Student: One residue stands out at this binding site: a lone arginine, the only positively charged side chain there, on a surface that also offers two glutamates and a greasy patch. The target is 2-iminobutanoate/2-iminopropanoate deaminase from Geosporobacter subterraneus, and the binder is a nanobody. Here are the sequences we start from.
Target: MKMIHTPYSRQQAGHYSPGVLSQGTLYISGQLPRNPETQVIPEGMEAQTHQVLQNLNMVLEAAGLSRTSVVSVRIYLTHVQHWDVVNALYSQFFGEHKPARAVITVPELHYGCLIELEAVAEQGE
Starting nanobody: DVQLQESGGGLVQAGGSLRLSCAASGSISSYFQSGWWRQAPGKEREFVARISSFGLKELADSVKGRFTISIDSAENTLALQMNRLKPEDTAVYYCFADGAGKYWGQGTQVTVSS

Backbone model:
């Protein structure tokens, strides 16, 4: 079992690892749209969706994996009406790769965020 | 399969301007993002500018107010307008695109003489 850290992991960032690699499976913690370098949360669903996907990619790269390694994704939204924007950026990010996916509406997310994303990836054979 | 080709590099006097262009084999406006990185001799590659498919632009602090990034969807090109160039802007400039993965051009040399 290996705890995955990114170059921008802050000391005392909470009681979680950005990712946990266990038996060839990478479990990726929920990504909020907080810029890991600046700690800024951009305004609006388009900018927040772009940021969570960049943060997801950073964890994948830190584990030596890529977005084609992603097996499943869970997307948490505070309002379902944002889905078209989220799906457009999501599709551009993954291209022809289509992980298993769930989209879930929640009452609120930490820091007033509009979107959070968690994923599971697998080391290729 | 994305292929990227930079053009517009060269030698310029300090205070001058250059416009870099990047031609893409795929539809550049449909990428997750695209942009420019640079690498000076003996230094690591550093971020310069990027633009998302919905038009969000981000520039490195060192070039804000001097450089502008844009996409021409009709010509399928990415451009970097570089004004008020300084000797420290001397580097190889690389076009990148992120469309279901990251792709890089071969780079174009920019040299700013004092």
């Amino acid at each position: 079992m290996k705890m995955i850290h990114t170059p921008y992991s802050r000391q005392q960032a909470g009681h979680y690892s950005p990712g946990v690699l266990s038996q060839g499976t990478l479990y990726i913690s929920g990504q909020l749209p907080r810029n890991p370098e600046t700690q800024v949360i951009p305004e609006g669903m388009e900018a927040q969706t772009h940021q969570v996907l960049q943060n997801l990619n950073m964890v994948l790269e830190a584990a030596g994996l890529s977005r084609t390694s992603v097996v499943s994704v869970r997307i948490y939204l505070t309002h379902v009406q944002h889905w078209d924007v989220v799906n457009a950026l999501y599709s551009q990010f993954f291209g022809e790769h289509k992980p298993a996916r769930a989209v879930i509406t929640v009452p609120e997310l930490h820091y007033g965020c509009l979107i959070e994303l968690e994923a599971v990836a697998e080391q290729g054979e | 399969d994305v292929q990227l080709q930079e053009s517009g590099g060269g030698l310029v006097q300090a205070g001058g301007s250059l416009r870099l262009s990047c031609a893409a084999s795929g539809s550049i406006s449909s990428y997750f993002q695209s942009g420019w990185w640079r690498q000076a001799p003996g230094k690591e590659r550093e971020f310069v500018a990027r633009i998302s498919s919905f038009g969000l632009k981000e520039l490195a602090d060192s070039v804000k107010g001097r450089f502008t990034i844009s996409i021409d969807s009709a010509e399928n090109t990415l451009a970097l307008q570089m004004n008020r160039l300084k000797p420290e802007d001397t580097a190889v400039y690389y076009c990148f695109a992120d469309g279901a993965g990251k792709y890089w051009g071969q780079g174009t040399q920019v040299t700013v003489s004092s």
How does the nanobody meet that arginine?

Tutor: Through charge. Counting residues straight along each chain, the nanobody's D98, in CDR3, forms a salt bridge with the target's R67. Nearby, K102 pairs with the target's E61. F32 in CDR1 and F54 and L56 in CDR2 supply the greasy contacts. Everything here, structures and rankings alike, is a computer model's estimate from predicted interfaces; nothing has been measured.

Student: Step 1 is S30Y/S52A. What do those serines do beforehand?

Tutor: Little. S30, in CDR1, lies lightly against the target's Q92, and S52, in CDR2, lightly against H50. The double swap ranks far worse, so the starting design stays the best so far. The model no longer settles on a placement, so there are no new contacts to read. Tyrosine is much larger than serine and may crowd the interface, but the pair can't be separated here.

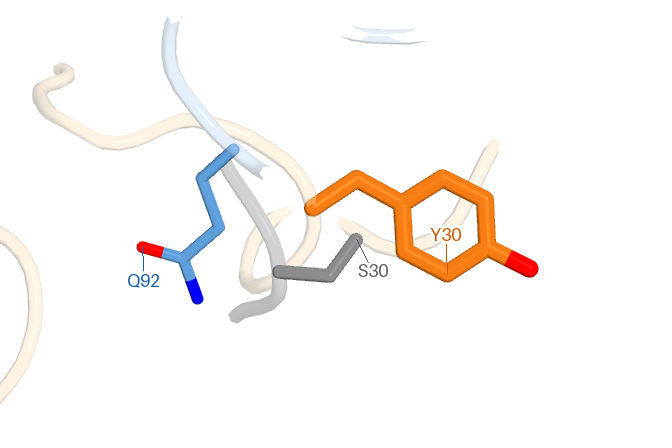
S30Y, laid onto the earlier design's pose near the target's Q92; old side chain gray, new one orange, target residues blue. The close-ups each come from a single predicted structure, whose polar contacts are dashed; some don't hold up in repeat predictions, and the text doesn't count them.

Student: Step 2 stays in CDR2 with S52T/F54K. What is at stake?

Tutor: S52 has only that light touch on the target's H50, but F54 is a major contact, lying against E46, A47, H50 and L89. With both swaps, the modelled interaction gets much weaker, and the design is not carried forward. Again no reliable placement emerges. A likely reason is that lysine puts a charge where an aromatic ring was lying against L89 and A47.

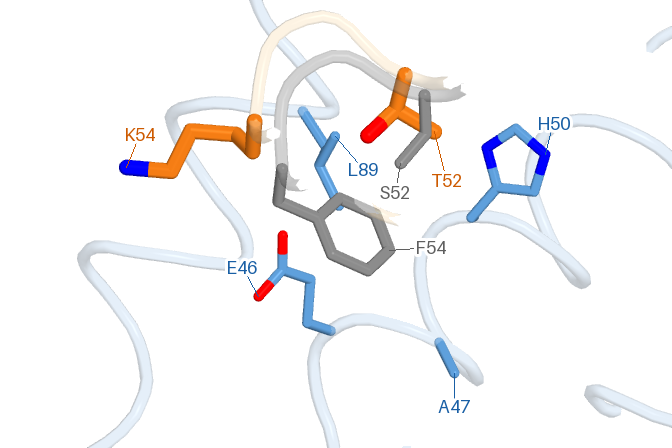
F54K and S52T, with the target's E46, A47, H50 and L89.

Student: Step 3 is Q33E/G99D, one swap in CDR1 and one in CDR3. Both add a negative charge.

Tutor: Before the change, Q33 packs against the target's H50, and G99 just grazes Q92. This pair is predicted to improve binding, and it becomes the best design so far. E33 keeps its packing on H50 and gains hydrogen bonds to H50 and Q54, while D99 still only grazes Q92. F32 now also reaches L89, and F54 shifts off A47 and H50 towards V85 and A88. The new hydrogen bonds at 33 are a plausible cause, though D99 came along and could contribute.

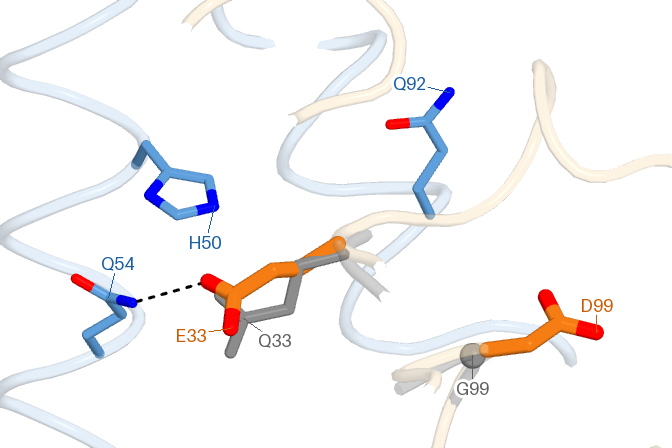
Q33E and G99D, with the target's H50, Q54 and Q92.

Student: Step 4 changes that new glutamate: E33Y/K102Q. Tyrosine is bigger and could pack more.

Tutor: It would have to make up for E33's hydrogen bonds to the target's H50 and Q54, and glutamine for K102's salt bridge with E61. The double swap ranks worse, so E33 and K102 stay. Y33 does pack on both H50 and Q54, but without hydrogen bonds, and Q102 only lightly touches N57, E61 and R67. Losing polar and charged pairings probably costs more than the added packing returns.

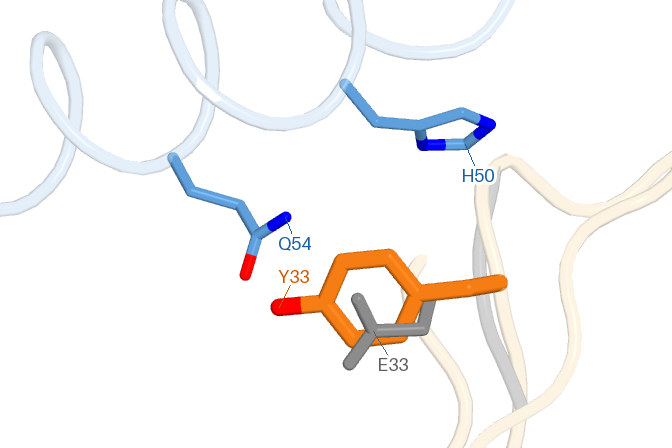
E33Y, with the target's H50 and Q54.

Student: Step 5 is S52A/S53A, which trims two neighbouring CDR2 serines.

Tutor: S52 sits lightly by the target's E46 and H50, while S53 has a hydrogen bond to Q92. Without both hydroxyls, the design is expected to be a stronger binder, and it is now the best so far. A52 lightly touches H50, and A53 lightly touches L89 and Q92. The contacts don't explain the gain: a hydrogen bond disappears, and E33 gives up its packing on H50 while keeping its hydrogen bonds. What we can say is that the S53 hydrogen bond seems dispensable in this pairing.

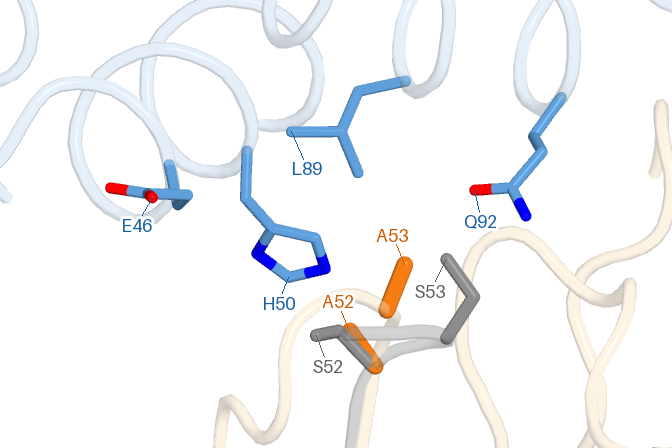
S53A and S52A, with the target's E46, H50, L89 and Q92.

Student: Step 6 is S29L/L56H. One gains a greasy side chain and the other loses one.

Tutor: S29, in CDR1, only brushes the target's Q92. L56, in CDR2, packs on E46, A47 and H50. The swaps are expected to hurt badly, so both old residues remain. The model finds no dependable placement. Histidine is more polar than leucine and may suit the spot by A47 less well, though S29L may share the blame.

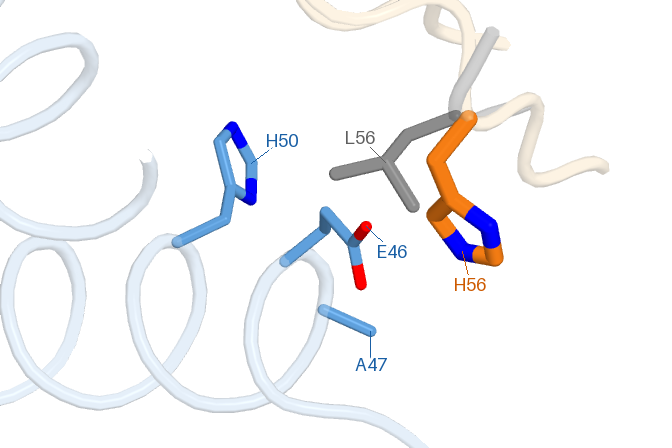
L56H, laid onto the earlier design's pose, with the target's E46, A47 and H50.

Student: Step 7 is R50K/K102R. Every positive charge is kept, so does anything change?

Tutor: Beforehand, the nanobody's R50, in CDR2, lies lightly by the target's H50 and Q54, and K102 holds its salt bridge with E61. Despite the matching charges, the modelled interaction becomes much weaker, and the swaps are dropped. K50 gains a hydrogen bond to Q54, but R102 no longer makes the salt bridge and only skims N57, E61 and R67. F54 also slides off V85 and A88. It seems that charge alone is not enough at 102; arginine's different size and shape may not fit.

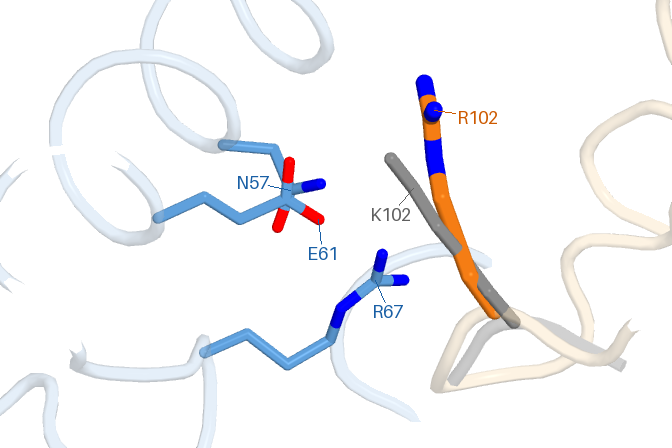
K102R, with the target's N57, E61 and R67.

Student: Step 8 is S29F/F54Y. Tyrosine is nearly phenylalanine, after all.

Tutor: Nearly, but with a hydroxyl added. S29 still only brushes the target's Q92, while F54 now packs on E46, V85, A88 and L89. This double swap ranks far worse, and F54 stays. No trustworthy arrangement comes out, so the new contacts are unknown. The extra polar group may sit poorly among V85, A88 and L89, or the large ring at 29 may be the problem.

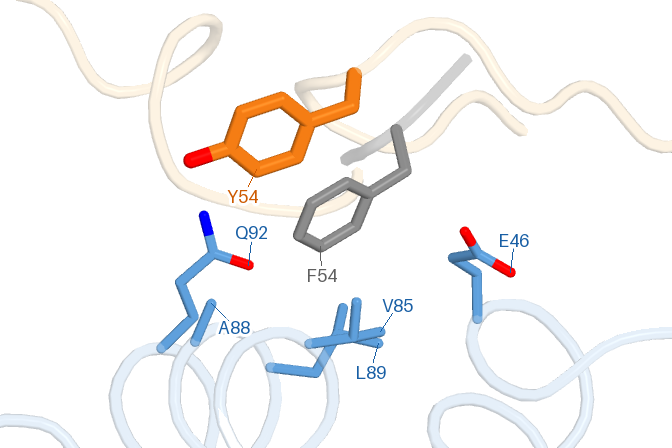
F54Y, laid onto the earlier design's pose, with the target's E46, V85, A88, L89 and Q92.

Student: Step 9 is F32V/A100S. What does F32 hold?

Tutor: A great deal: the target's H50, L53, L89, Q92 and F93. A100, in CDR3, makes light contact with R67, Q92, F93, F94 and G95. Together the swaps are predicted to impair binding severely, so the best design so far is unchanged. The model can't place the variant with any assurance. Valine is smaller and has no ring, so it probably can't cover what F32 covers; A100S can't be cleared either.

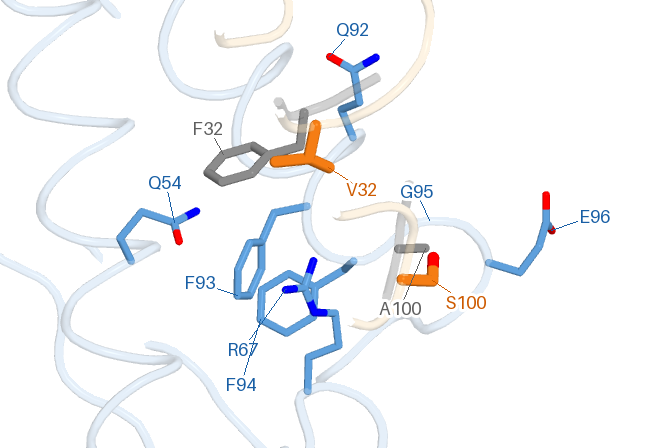
F32V and A100S, with target residues including R67, Q92, F93, F94 and G95.

Student: Step 10 is Y31K/A53T. Could threonine restore a hydrogen bond to Q92?

Tutor: Y31, in CDR1, and A53 both begin with only light contact at the target's Q92, and A53 also touches L89. The outcome is a much weaker predicted binder, and neither swap is kept. T53 does regain a hydrogen bond to Q92 and packs on it and L89, while K31 still only grazes Q92. L56 loses its packing on E46, but that hardly accounts for so large a drop. The contacts leave this one mostly unexplained.

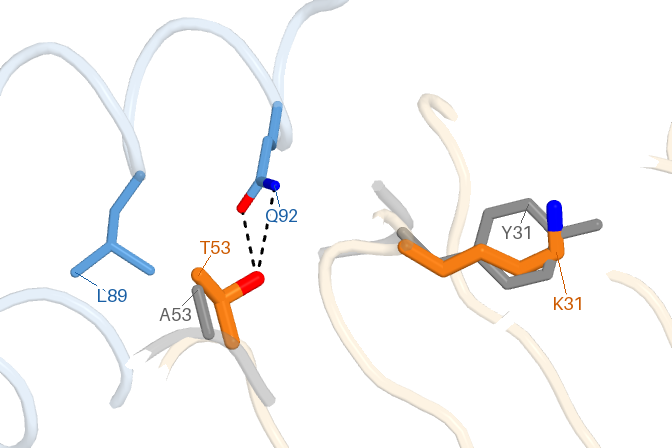
A53T and Y31K, with the target's L89 and Q92.

Student: Step 11 is R50Y/L56P, both in CDR2.

Tutor: The nanobody's R50 lightly touches the target's H50 and Q54; L56 packs on E46, A47 and H50. The pair ranks far worse, so R50 and L56 stay. There is no placement solid enough to interpret. Proline is rigid and may disturb the loop as well as remove leucine's packing, but R50Y is an equally open suspect.

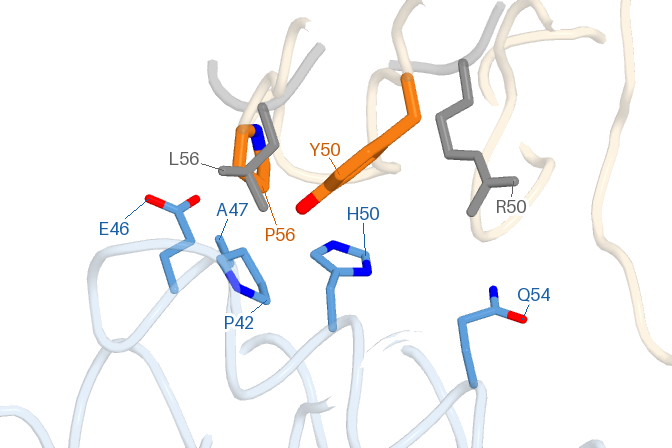
L56P and R50Y, with the target's P42, E46, A47, H50 and Q54.

Student: Step 12 is D98W/K102Q, so it returns to the arginine.

Tutor: It touches both charge pairs: D98 with the target's R67, and K102 with E61. The modelled interaction weakens greatly, and the swaps are left behind. The model offers no firm pose. Both replacements are uncharged, so neither can form a salt bridge, which is the simplest explanation.

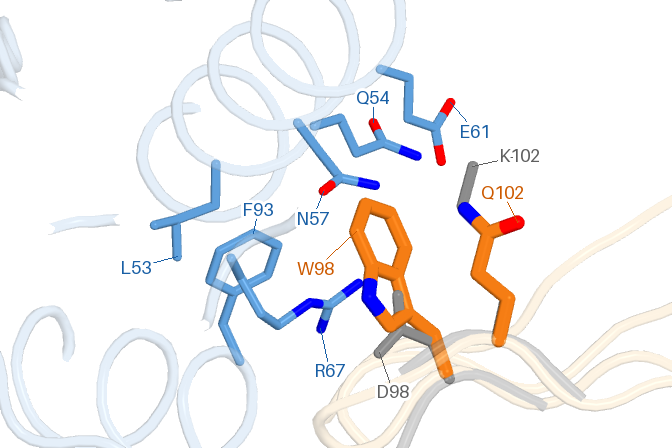
D98W and K102Q, laid onto the earlier design's pose, with target residues including N57, E61, R67 and F93.

Student: Step 13 is A100E/K102T. Might a glutamate near R67 help?

Tutor: A100 starts with light contacts to the target's R67, Q92, F93, F94 and G95, and K102 with its salt bridge to E61. The combination is expected to hurt a lot, and is not adopted. E100 packs on G95 but forms no salt bridge with R67. T102 makes hydrogen bonds to N57 and E61, and the nanobody's E58 gains one to the target's N35. Still, the charge pair with E61 is gone and F54 loses V85 and A88, which may outweigh those gains.

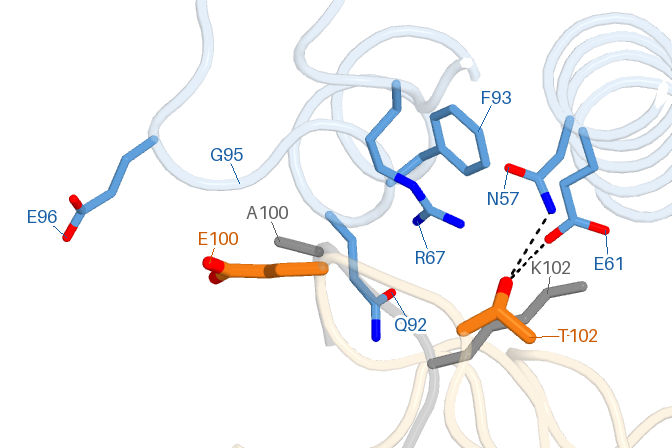
A100E and K102T, with target residues including N57, E61, R67, Q92, F93 and G95.

Student: Step 14 is S29T/F32M. Methionine is greasy and fairly long.

Tutor: S29 has its faint touch on the target's Q92, and F32 its broad contact with H50, L53, L89, Q92 and F93. Binding is predicted to be much poorer, so F32 stays. M32 keeps H50, L53 and F93 but loses L89 and Q92, and T29 has no lasting contact. E33 loses its hydrogen bond to Q54, and F54 leaves V85 and A88. Methionine lacks an aromatic ring, which may be why it replaces F32 poorly.

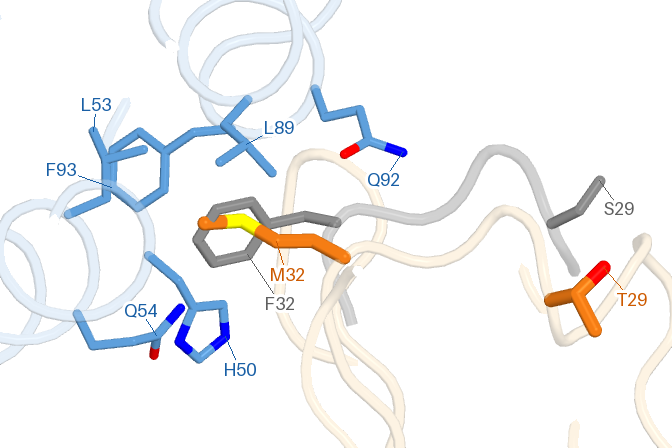
F32M and S29T, with the target's H50, L53, Q54, L89, Q92 and F93.

Student: Step 15 has F32M again, now with G101D: F32M/G101D.

Tutor: So F32's contacts are in play once more, along with G101 in CDR3, which lies lightly by the target's R67. This version also falls far behind the best design so far. M32 keeps H50, L53, Q92 and F93 but not L89, and D101 still barely meets R67. D99 gains a hydrogen bond to Q92, yet E33 again loses Q54 and F54 again loses V85 and A88. Two different partners, similar losses: that points towards F32M, without proving it.

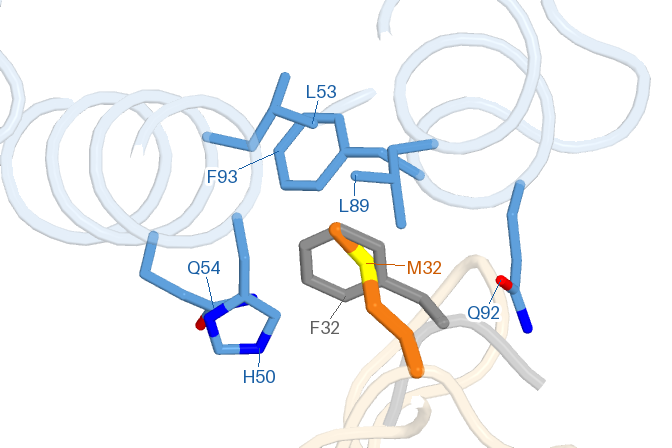
F32M, with the target's H50, L53, Q54, L89, Q92 and F93.

Student: Step 16 is Y31F/F54L. Leucine at least stays greasy.

Tutor: It does, but F54 covers the target's E46, V85, A88 and L89, while Y31 only grazes Q92. The swaps are expected to make a far weaker binder, so F54 remains. L54 keeps E46 and L89 but misses V85 and A88, and F31 touches Q92 as lightly as before. Leucine's smaller, ringless side chain probably covers less of the patch.

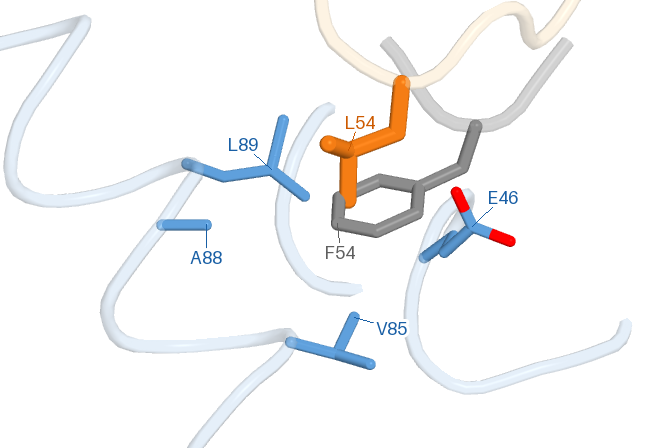
F54L, with the target's E46, V85, A88 and L89.

Student: Step 17 is Y31H/D98Y.

Tutor: Y31 has that slight contact with the target's Q92, and D98 its salt bridge with R67. The result ranks far worse, and the best design so far stands. No clear placement is found. Tyrosine lacks the negative charge that pairs with R67, a likely cause, though Y31H is not excluded.

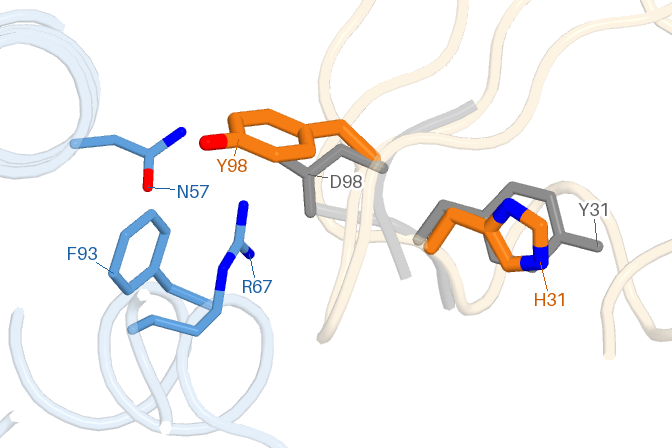
D98Y and Y31H, laid onto the earlier design's pose, with the target's N57, R67 and F93.

Student: So which design finishes on top?

Tutor: The one from step 5, carrying Q33E, G99D, S52A and S53A. It ranks far better than the start, though the model is only moderately sure of its interface.
Final nanobody: DVQLQESGGGLVQAGGSLRLSCAASGSISSYFESGWWRQAPGKEREFVARIAAFGLKELADSVKGRFTISIDSAENTLALQMNRLKPEDTAVYYCFADDAGKYWGQGTQVTVSS

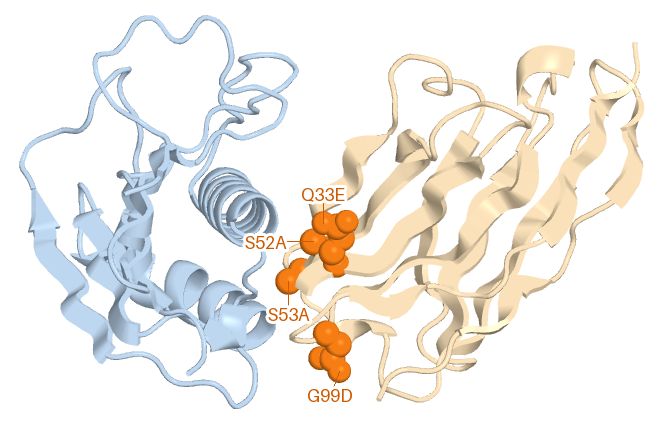
The whole final complex, target pale blue and nanobody pale orange, with the changed side chains as orange spheres.

Student: What does this target want from a binder?

Tutor: The predictions favor charges matched to the site: a negative D98 for the target's R67, and specifically lysine at 102 for E61, since glutamine, arginine and threonine there all came with worse rankings. They favor phenylalanine at 32, over H50, L53, L89, Q92 and F93, and at 54, against E46, V85, A88 and L89. Valine or methionine at 32, and lysine, tyrosine or leucine at 54, all appeared in much weaker designs. Leucine at 56 also looks worth keeping for E46, A47 and H50; histidine and proline fared badly there. At 33, glutamate suits H50 and Q54 through hydrogen bonds.

Small alanines at 52 and 53 are favored as a pair, for reasons the contacts don't show. Avoid trading away a salt bridge for a hydrogen bond or extra packing, and be wary of changes at 29, 30, 31, 50 and 100, where every swap tried sat in a losing design. Since the swaps came in pairs, each lesson about a single position remains an inference.